Q: What are the two sequences?

Target, a DUF2190 family protein from Luteolibacter: METYQDTPYHPFKEAVLDALLNKEGYLVELGTAADTVQIATSANNAIGVVAEKQEGNSHVTIRLLGKGGTVKVVAGGVIAKGGNVIWGTGGKVVNSATGNTIGRKLTQGNSADGDVIEIVDAFRTLA

Starting design, a 69-residue minibinder: SLEEAEFDAMTEEIVNDPRLRRNQARLMYGDGADAAAGMSDDEIRALLRQNYGDNLEDFREFYAMVRAA

A model of the two together, with the target as the first chain:
């Protein structure tokens, strides 16, 4: 086992070819078919973020969450620097004061819907 | 302080004006704004305080967006 080489990036399949095309930065959850992922549909199901998708390739590179470091994600709205983020509609991240958050925004200023932001990859349950 | 009073005034305007409250939800949650509409007054106050309590300049910007929307 090479702990130094254990990376957060892992290949998964799409259930439908190219369903994740142009979805880098979007949250995914496990699909129903073996080894598949799909855009996350709830806060508690997200396992990672689309890291790389090439058109016509049924495999997609996922950056798993919970590995530490920083992660680029797509914002679903206005989020302040330092804001706690959770899954939002469509697999974007949104601000939340409560619940099972997946990180905190590092990027300066207020985001807008569609912006790529950087977050600290750290799970935290806010009461 | 005058800054705390300004922050609180902007927060209460958002919480108590249905148009501003709707705009806040749309800005922060986009397509998820209808689901966010169930947040209580205190949940919104806490959210705004958590995000902007130490950054009045960014809150003024956000407030301007809420009013302009």

Where do they meet?

A: The helical binder sits against target strands and loops that include Val78, Ala80, Asn84, Thr89, Val94 to Ala97, and Asn110. All residues named here with numbers above 69 are the target's, and the rest are the binder's. Every structure and outcome is a computed prediction of the interface, not a measurement. Each mutant is compared with the reference, the best design so far.

Q: What comes of methionine 28 to glutamine, tyrosine 29 to methionine, leucine 47 to tyrosine and asparagine 51 to glutamine?

A: A large predicted loss. The original residues, in helices 2 and 4, all touch target Asn95, so its surroundings change from several sides at once. The mutant has no reliable placement, and no single swap can be blamed.

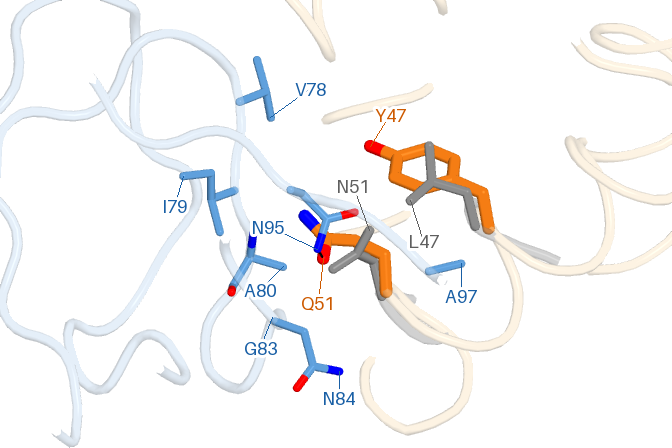
Asparagine 51 to glutamine and leucine 47 to tyrosine near target Ala80, Asn95 and Ala97, with old side chains gray, new ones orange and target residues blue. Throughout, dashed lines are the polar contacts of just the one model drawn; the text goes by what most predictions agree on, which may be fewer bonds.

Q: And tyrosine 29 to arginine, glutamine 50 to aspartate and glutamate 61 to arginine?

A: This mutant scores far below the reference. The old side chains hydrogen-bond to the target's Asn95 backbone, Asn84 and Asn110, respectively. Each swap alters both charge and reach, but the docking is too uncertain to show which matters.

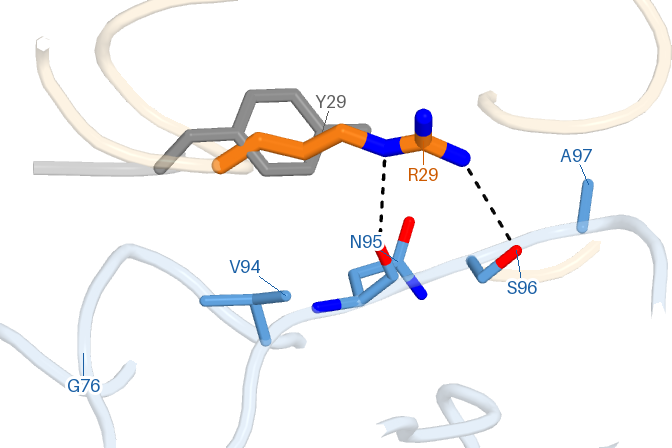
Tyrosine 29 to arginine beside target Val94 and Asn95.

Q: How about methionine 28 to alanine, aspartate 31 to glutamate, glycine 32 to serine and phenylalanine 62 to glutamine?

A: Predicted binding is much weaker, with no dependable pose. In the reference, Met28 rests on target Asn95, Phe62 covers Val78, and loop residues 31 and 32 lie by Thr89. Giving up nonpolar bulk at 28 and 62 is a plausible cause.

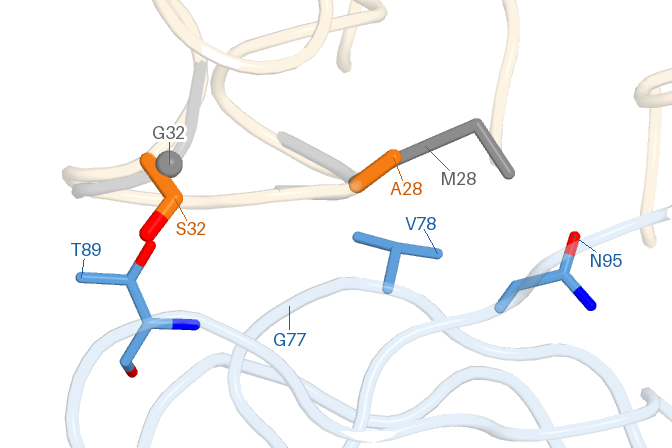
Methionine 28 to alanine and glycine 32 to serine, overlaid on the reference pose near target Thr89 and Asn95.

Q: What does phenylalanine 62 to threonine do alone?

A: It is strongly disfavored by the calculation, and the binder no longer docks convincingly. Phe62, in helix 5, joins Leu27 and Met65 around target Val78. Small, polar threonine probably cannot fill the ring's place in that hydrophobic cluster.

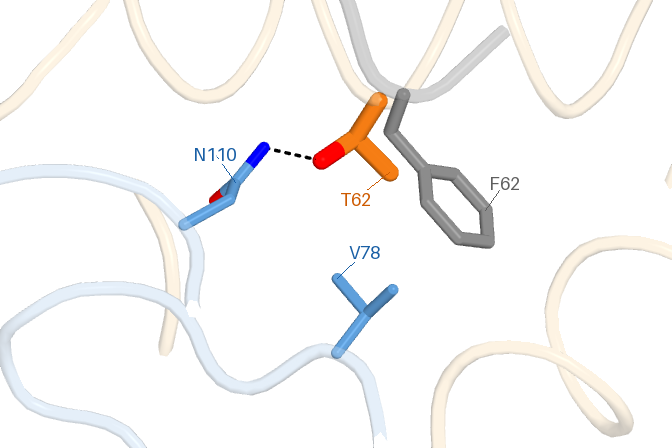
Phenylalanine 62 to threonine near target Val78 and Asn110.

Q: And tyrosine 29 to phenylalanine?

A: This is a predicted gain, and the mutant becomes the reference. The ring stays against target Val94, though removing its hydroxyl ends the hydrogen bond to the Asn95 backbone. Gly30 gains a backbone bond with Gly76 and Gln50 settles against Asn84, while Leu47 leaves Ala97 and Asp31 nears the like-charged Asp113. Perhaps the hydroxyl was holding the binder in a poorer fit.

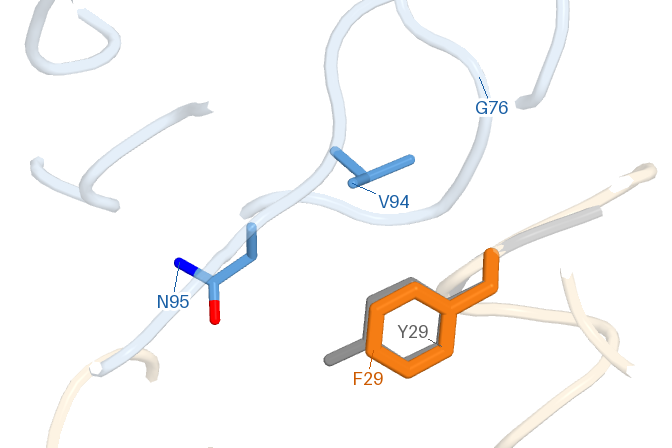
Tyrosine 29 to phenylalanine beside target Gly76, Val94 and Asn95.

Q: What about aspartate 58 to serine?

A: The mutant is predicted to bind far more weakly. Position 58, in helix 5, keeps its backbone hydrogen bond to target Asn110, so its own contact does not explain this. Elsewhere, Gln50 loses a bond to Asn95 and Asn51 leaves Ala80, though Leu47 regains Ala97.

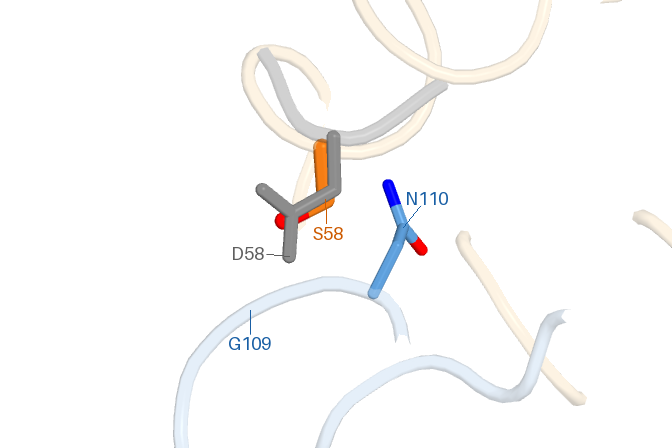
Aspartate 58 to serine near target Gly109 and Asn110.

Q: Suppose we combine leucine 27 to isoleucine, glutamine 50 to glutamate and phenylalanine 62 to tyrosine?

A: That scores well below the reference and leaves the pose unresolved. Leu27 and Phe62 both lie on target Val78, where altered branching or an added hydroxyl may fit badly. Gln50 hydrogen-bonds around Asn84, Asn95 and Ser96, and glutamate lacks its amide donor.

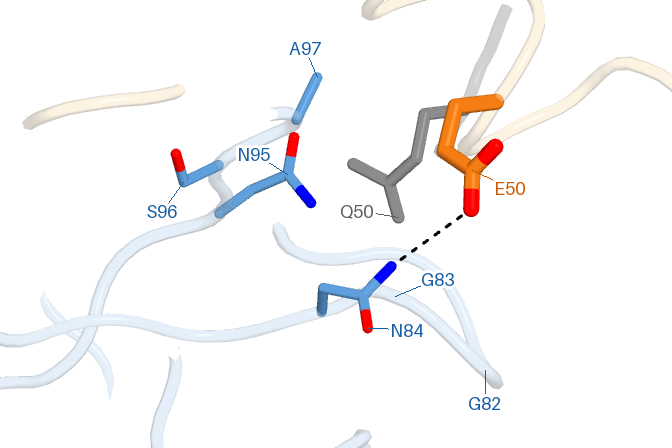
Glutamine 50 to glutamate among target Asn84, Asn95 and Ser96.

Q: And leucine 27 to phenylalanine, aspartate 31 to alanine, glutamate 61 to asparagine and phenylalanine 62 to methionine?

A: The predicted loss is large, and no trustworthy complex emerges. Alanine would remove the repulsion from target Asp113, but the other swaps reshape the cluster on Val78 and shorten a side chain that bonds to Asn110.

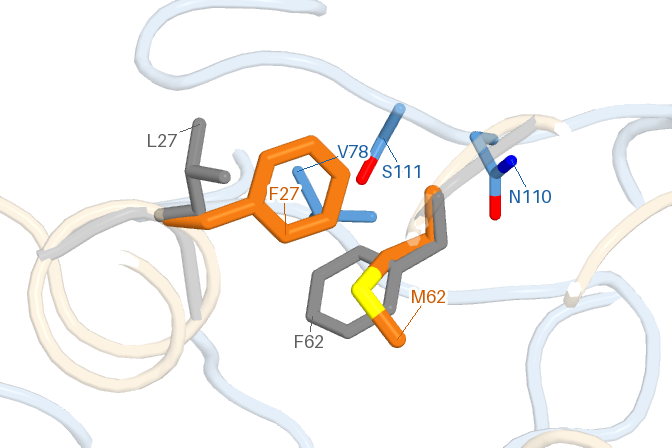
Leucine 27 to phenylalanine and phenylalanine 62 to methionine, overlaid on the reference pose near target Val78 and Asn110.

Q: How does glutamate 61 to lysine fare?

A: Predicted binding is weaker. Glu61 hydrogen-bonds to target Asn110, whereas lysine only grazes it, and Gln50 and Asn51 lose contacts with Asn95. A carboxylate can accept a bond from an asparagine amide and lysine cannot, which may account for the difference.

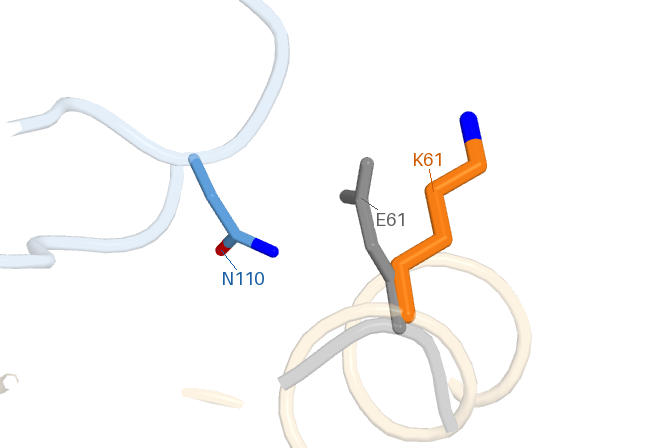
Glutamate 61 to lysine beside target Asn110.

Q: What about aspartate 31 to glutamate, glycine 32 to asparagine and alanine 35 to glutamate?

A: The calculation favors this mutant, and all three swaps carry forward. Gly32 hardly reached target Thr89, but Asn32 hydrogen-bonds to it and to the Trp87 and Thr89 backbones, while lying against Gly88 and Val94. Glu31 keeps touching Thr89 without the close approach to Asp113, and Glu35, in helix 3, makes no lasting contact.

Met28 also gains backbone bonding with Asn95, and Phe29 moves from Val94 to Asn95, while the Gly30 bond to Gly76 and the Leu47 contact with Asn95 disappear. An amide suits exposed strand backbone, but Asn32's share of the gain is not isolated.

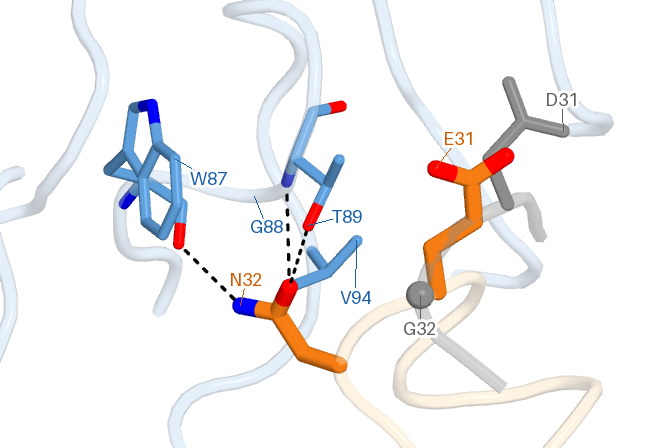
Glycine 32 to asparagine and aspartate 31 to glutamate by target Trp87, Gly88, Thr89 and Val94.

Q: And threonine 11 to valine, leucine 56 to isoleucine and arginine 67 to leucine?

A: The mutant scores about level with the reference, which stays. These positions in helices 1 and 5 have no persistent target contact before or after.

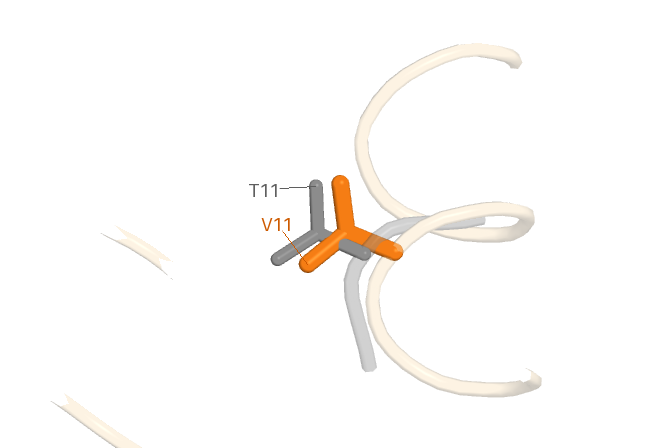
Threonine 11 to valine, with no target residue near enough to draw.

Q: What follows from leucine 27 to asparagine, methionine 28 to phenylalanine, asparagine 32 to leucine and aspartate 58 to serine?

A: A steep predicted loss, with no settled pose. Leucine cannot make Asn32's side-chain hydrogen bonds, Asn27 would put a polar group against target Val78, and a rigid ring replaces flexible Met28 at Asn95. Serine 58 was also costly alone.

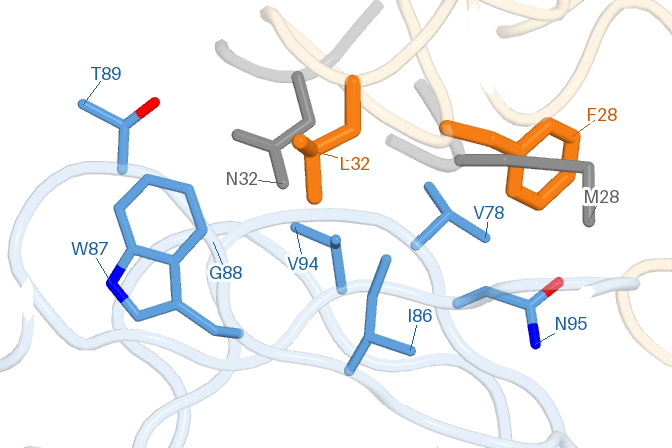
Asparagine 32 to leucine and methionine 28 to phenylalanine near target Thr89, Val94 and Asn95.

Q: And glycine 30 to valine, glutamate 31 to arginine, glutamate 61 to proline and phenylalanine 62 to isoleucine?

A: This is heavily disfavored, and its placement is uncertain. Valine may strain the loop near target Gly76, and arginine reverses the charge beside Thr89. Proline could disrupt helix 5 as well as forfeit the Asn110 bond, while isoleucine removes the ring from Val78.

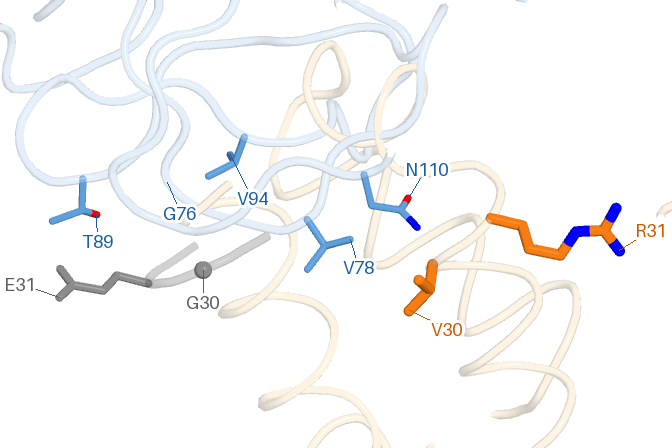
Glycine 30 to valine and glutamate 31 to arginine, overlaid on the reference pose near target Gly76, Thr89 and Val94.

Q: How about phenylalanine 29 to valine?

A: The mutant is predicted to bind much more weakly and finds no credible pose. Phe29 lies against target Asn95 and Ala97, which valine is probably too short to span. With tyrosine workable and phenylalanine favored, an aromatic ring seems to suit this spot.

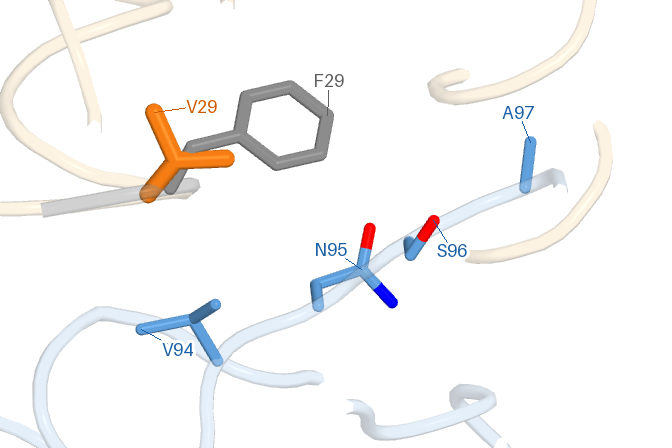
Phenylalanine 29 to valine near target Asn95 and Ala97.

Q: And glutamine 50 to glutamate by itself?

A: Predicted binding is essentially unchanged, so the reference stands. In this design Gln50 only brushes target Asn84, and glutamate forms a hydrogen bond to it. The new bond may merely offset the cost of drawing a charge away from water.

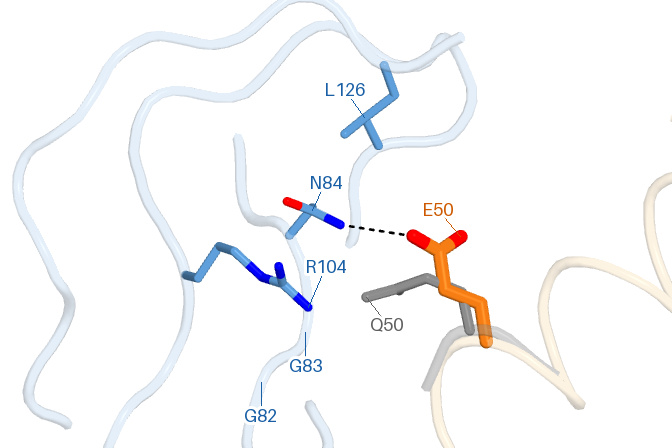
Glutamine 50 to glutamate near target Asn84 and Arg104.

Q: What about glutamate 31 to aspartate, asparagine 51 to glutamate, tyrosine 52 to arginine and aspartate 58 to glutamate?

A: It scores far below the reference. The pose shifts, with Glu51 bonding to the target's Ala80 backbone and Glu58 to Gln108 and the Asn110 backbone. However, Arg52 loses tyrosine's hold on Ala80 and Asn110, Met28 lets go of Asn95, and Asp31 again approaches Asp113. The added bonds apparently cannot make up for these changes.

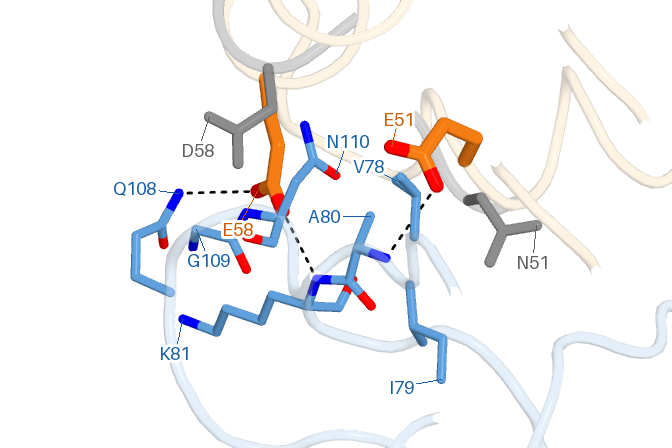
Aspartate 58 to glutamate and asparagine 51 to glutamate near target Ala80, Gln108 and Asn110.

Q: And methionine 28 to glycine, asparagine 32 to histidine and tyrosine 52 to lysine?

A: Predicted binding is far weaker, and the docking is unreliable. Glycine removes the side chain on target Asn95 and may loosen helix 2. Histidine may not match Asn32's fit at Thr89, and lysine lacks the flat ring that Tyr52 sets against Ala80 and Asn110.

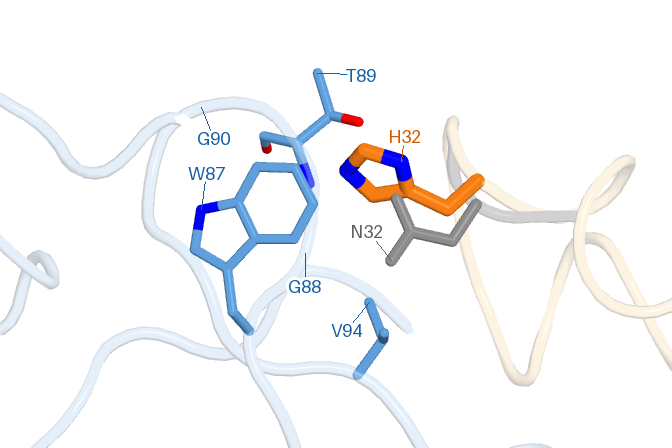
Asparagine 32 to histidine, overlaid on the reference pose by target Trp87, Gly88 and Thr89.

Q: What comes of leucine 2 to glutamate, threonine 11 to valine, asparagine 51 to serine and alanine 69 to glutamine?

A: The mutant is predicted to bind more tightly and becomes the reference. Of these positions only 51, in helix 4, meets the target: asparagine rested on Ala80, while serine just skims Ala80, Lys81 and Asn95. Asn32 also loses its bond to the Trp87 backbone. These contacts do not explain the gain, and no swap can be singled out.

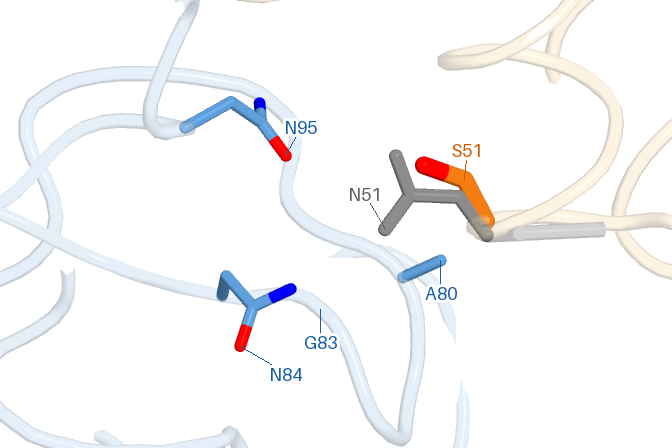
Asparagine 51 to serine near target Ala80, Asn84 and Asn95.

Q: Which design is best overall?

A: That one, which scores far above the start and has a confidently predicted interface. It carries Glu2, Val11, Phe29, Glu31, Asn32, Glu35, Ser51 and Gln69.

Final design: SEEEAEFDAMVEEIVNDPRLRRNQARLMFGENADEAAGMSDDEIRALLRQSYGDNLEDFREFYAMVRAQ

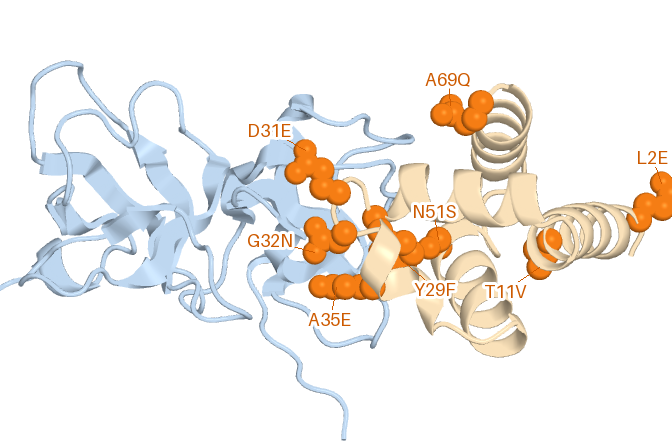
The whole final complex, with the target pale blue, the binder pale orange and side chains that differ from the start as orange spheres.

Q: What does this target want from a binder?

A: The predictions favor a hydrophobic cluster of Leu27, Phe62 and Met65 around target Val78, with Leu27 also pairing backbone to backbone. At target Asn95 they favor Met28, bonded through its backbone, and Phe29, which shares Ala97 with Met39. Around Asn110 they favor Tyr52, which also covers Ala80, along with acidic Asp58 and Glu61. By Thr89, Glu31 and the hydrogen-bonding Asn32 are favored as part of a group of swaps. Position 50 tolerates glutamine or glutamate, and the best design has a small serine at 51.

Single swaps argue against replacing the rings at 29 and 62 with small branched side chains, and against serine at 58 or lysine at 61. Combined swaps suggest, less firmly, avoiding basic residues at 52, aspartate at 31 near target Asp113, and remodelling several of these anchoring positions at once.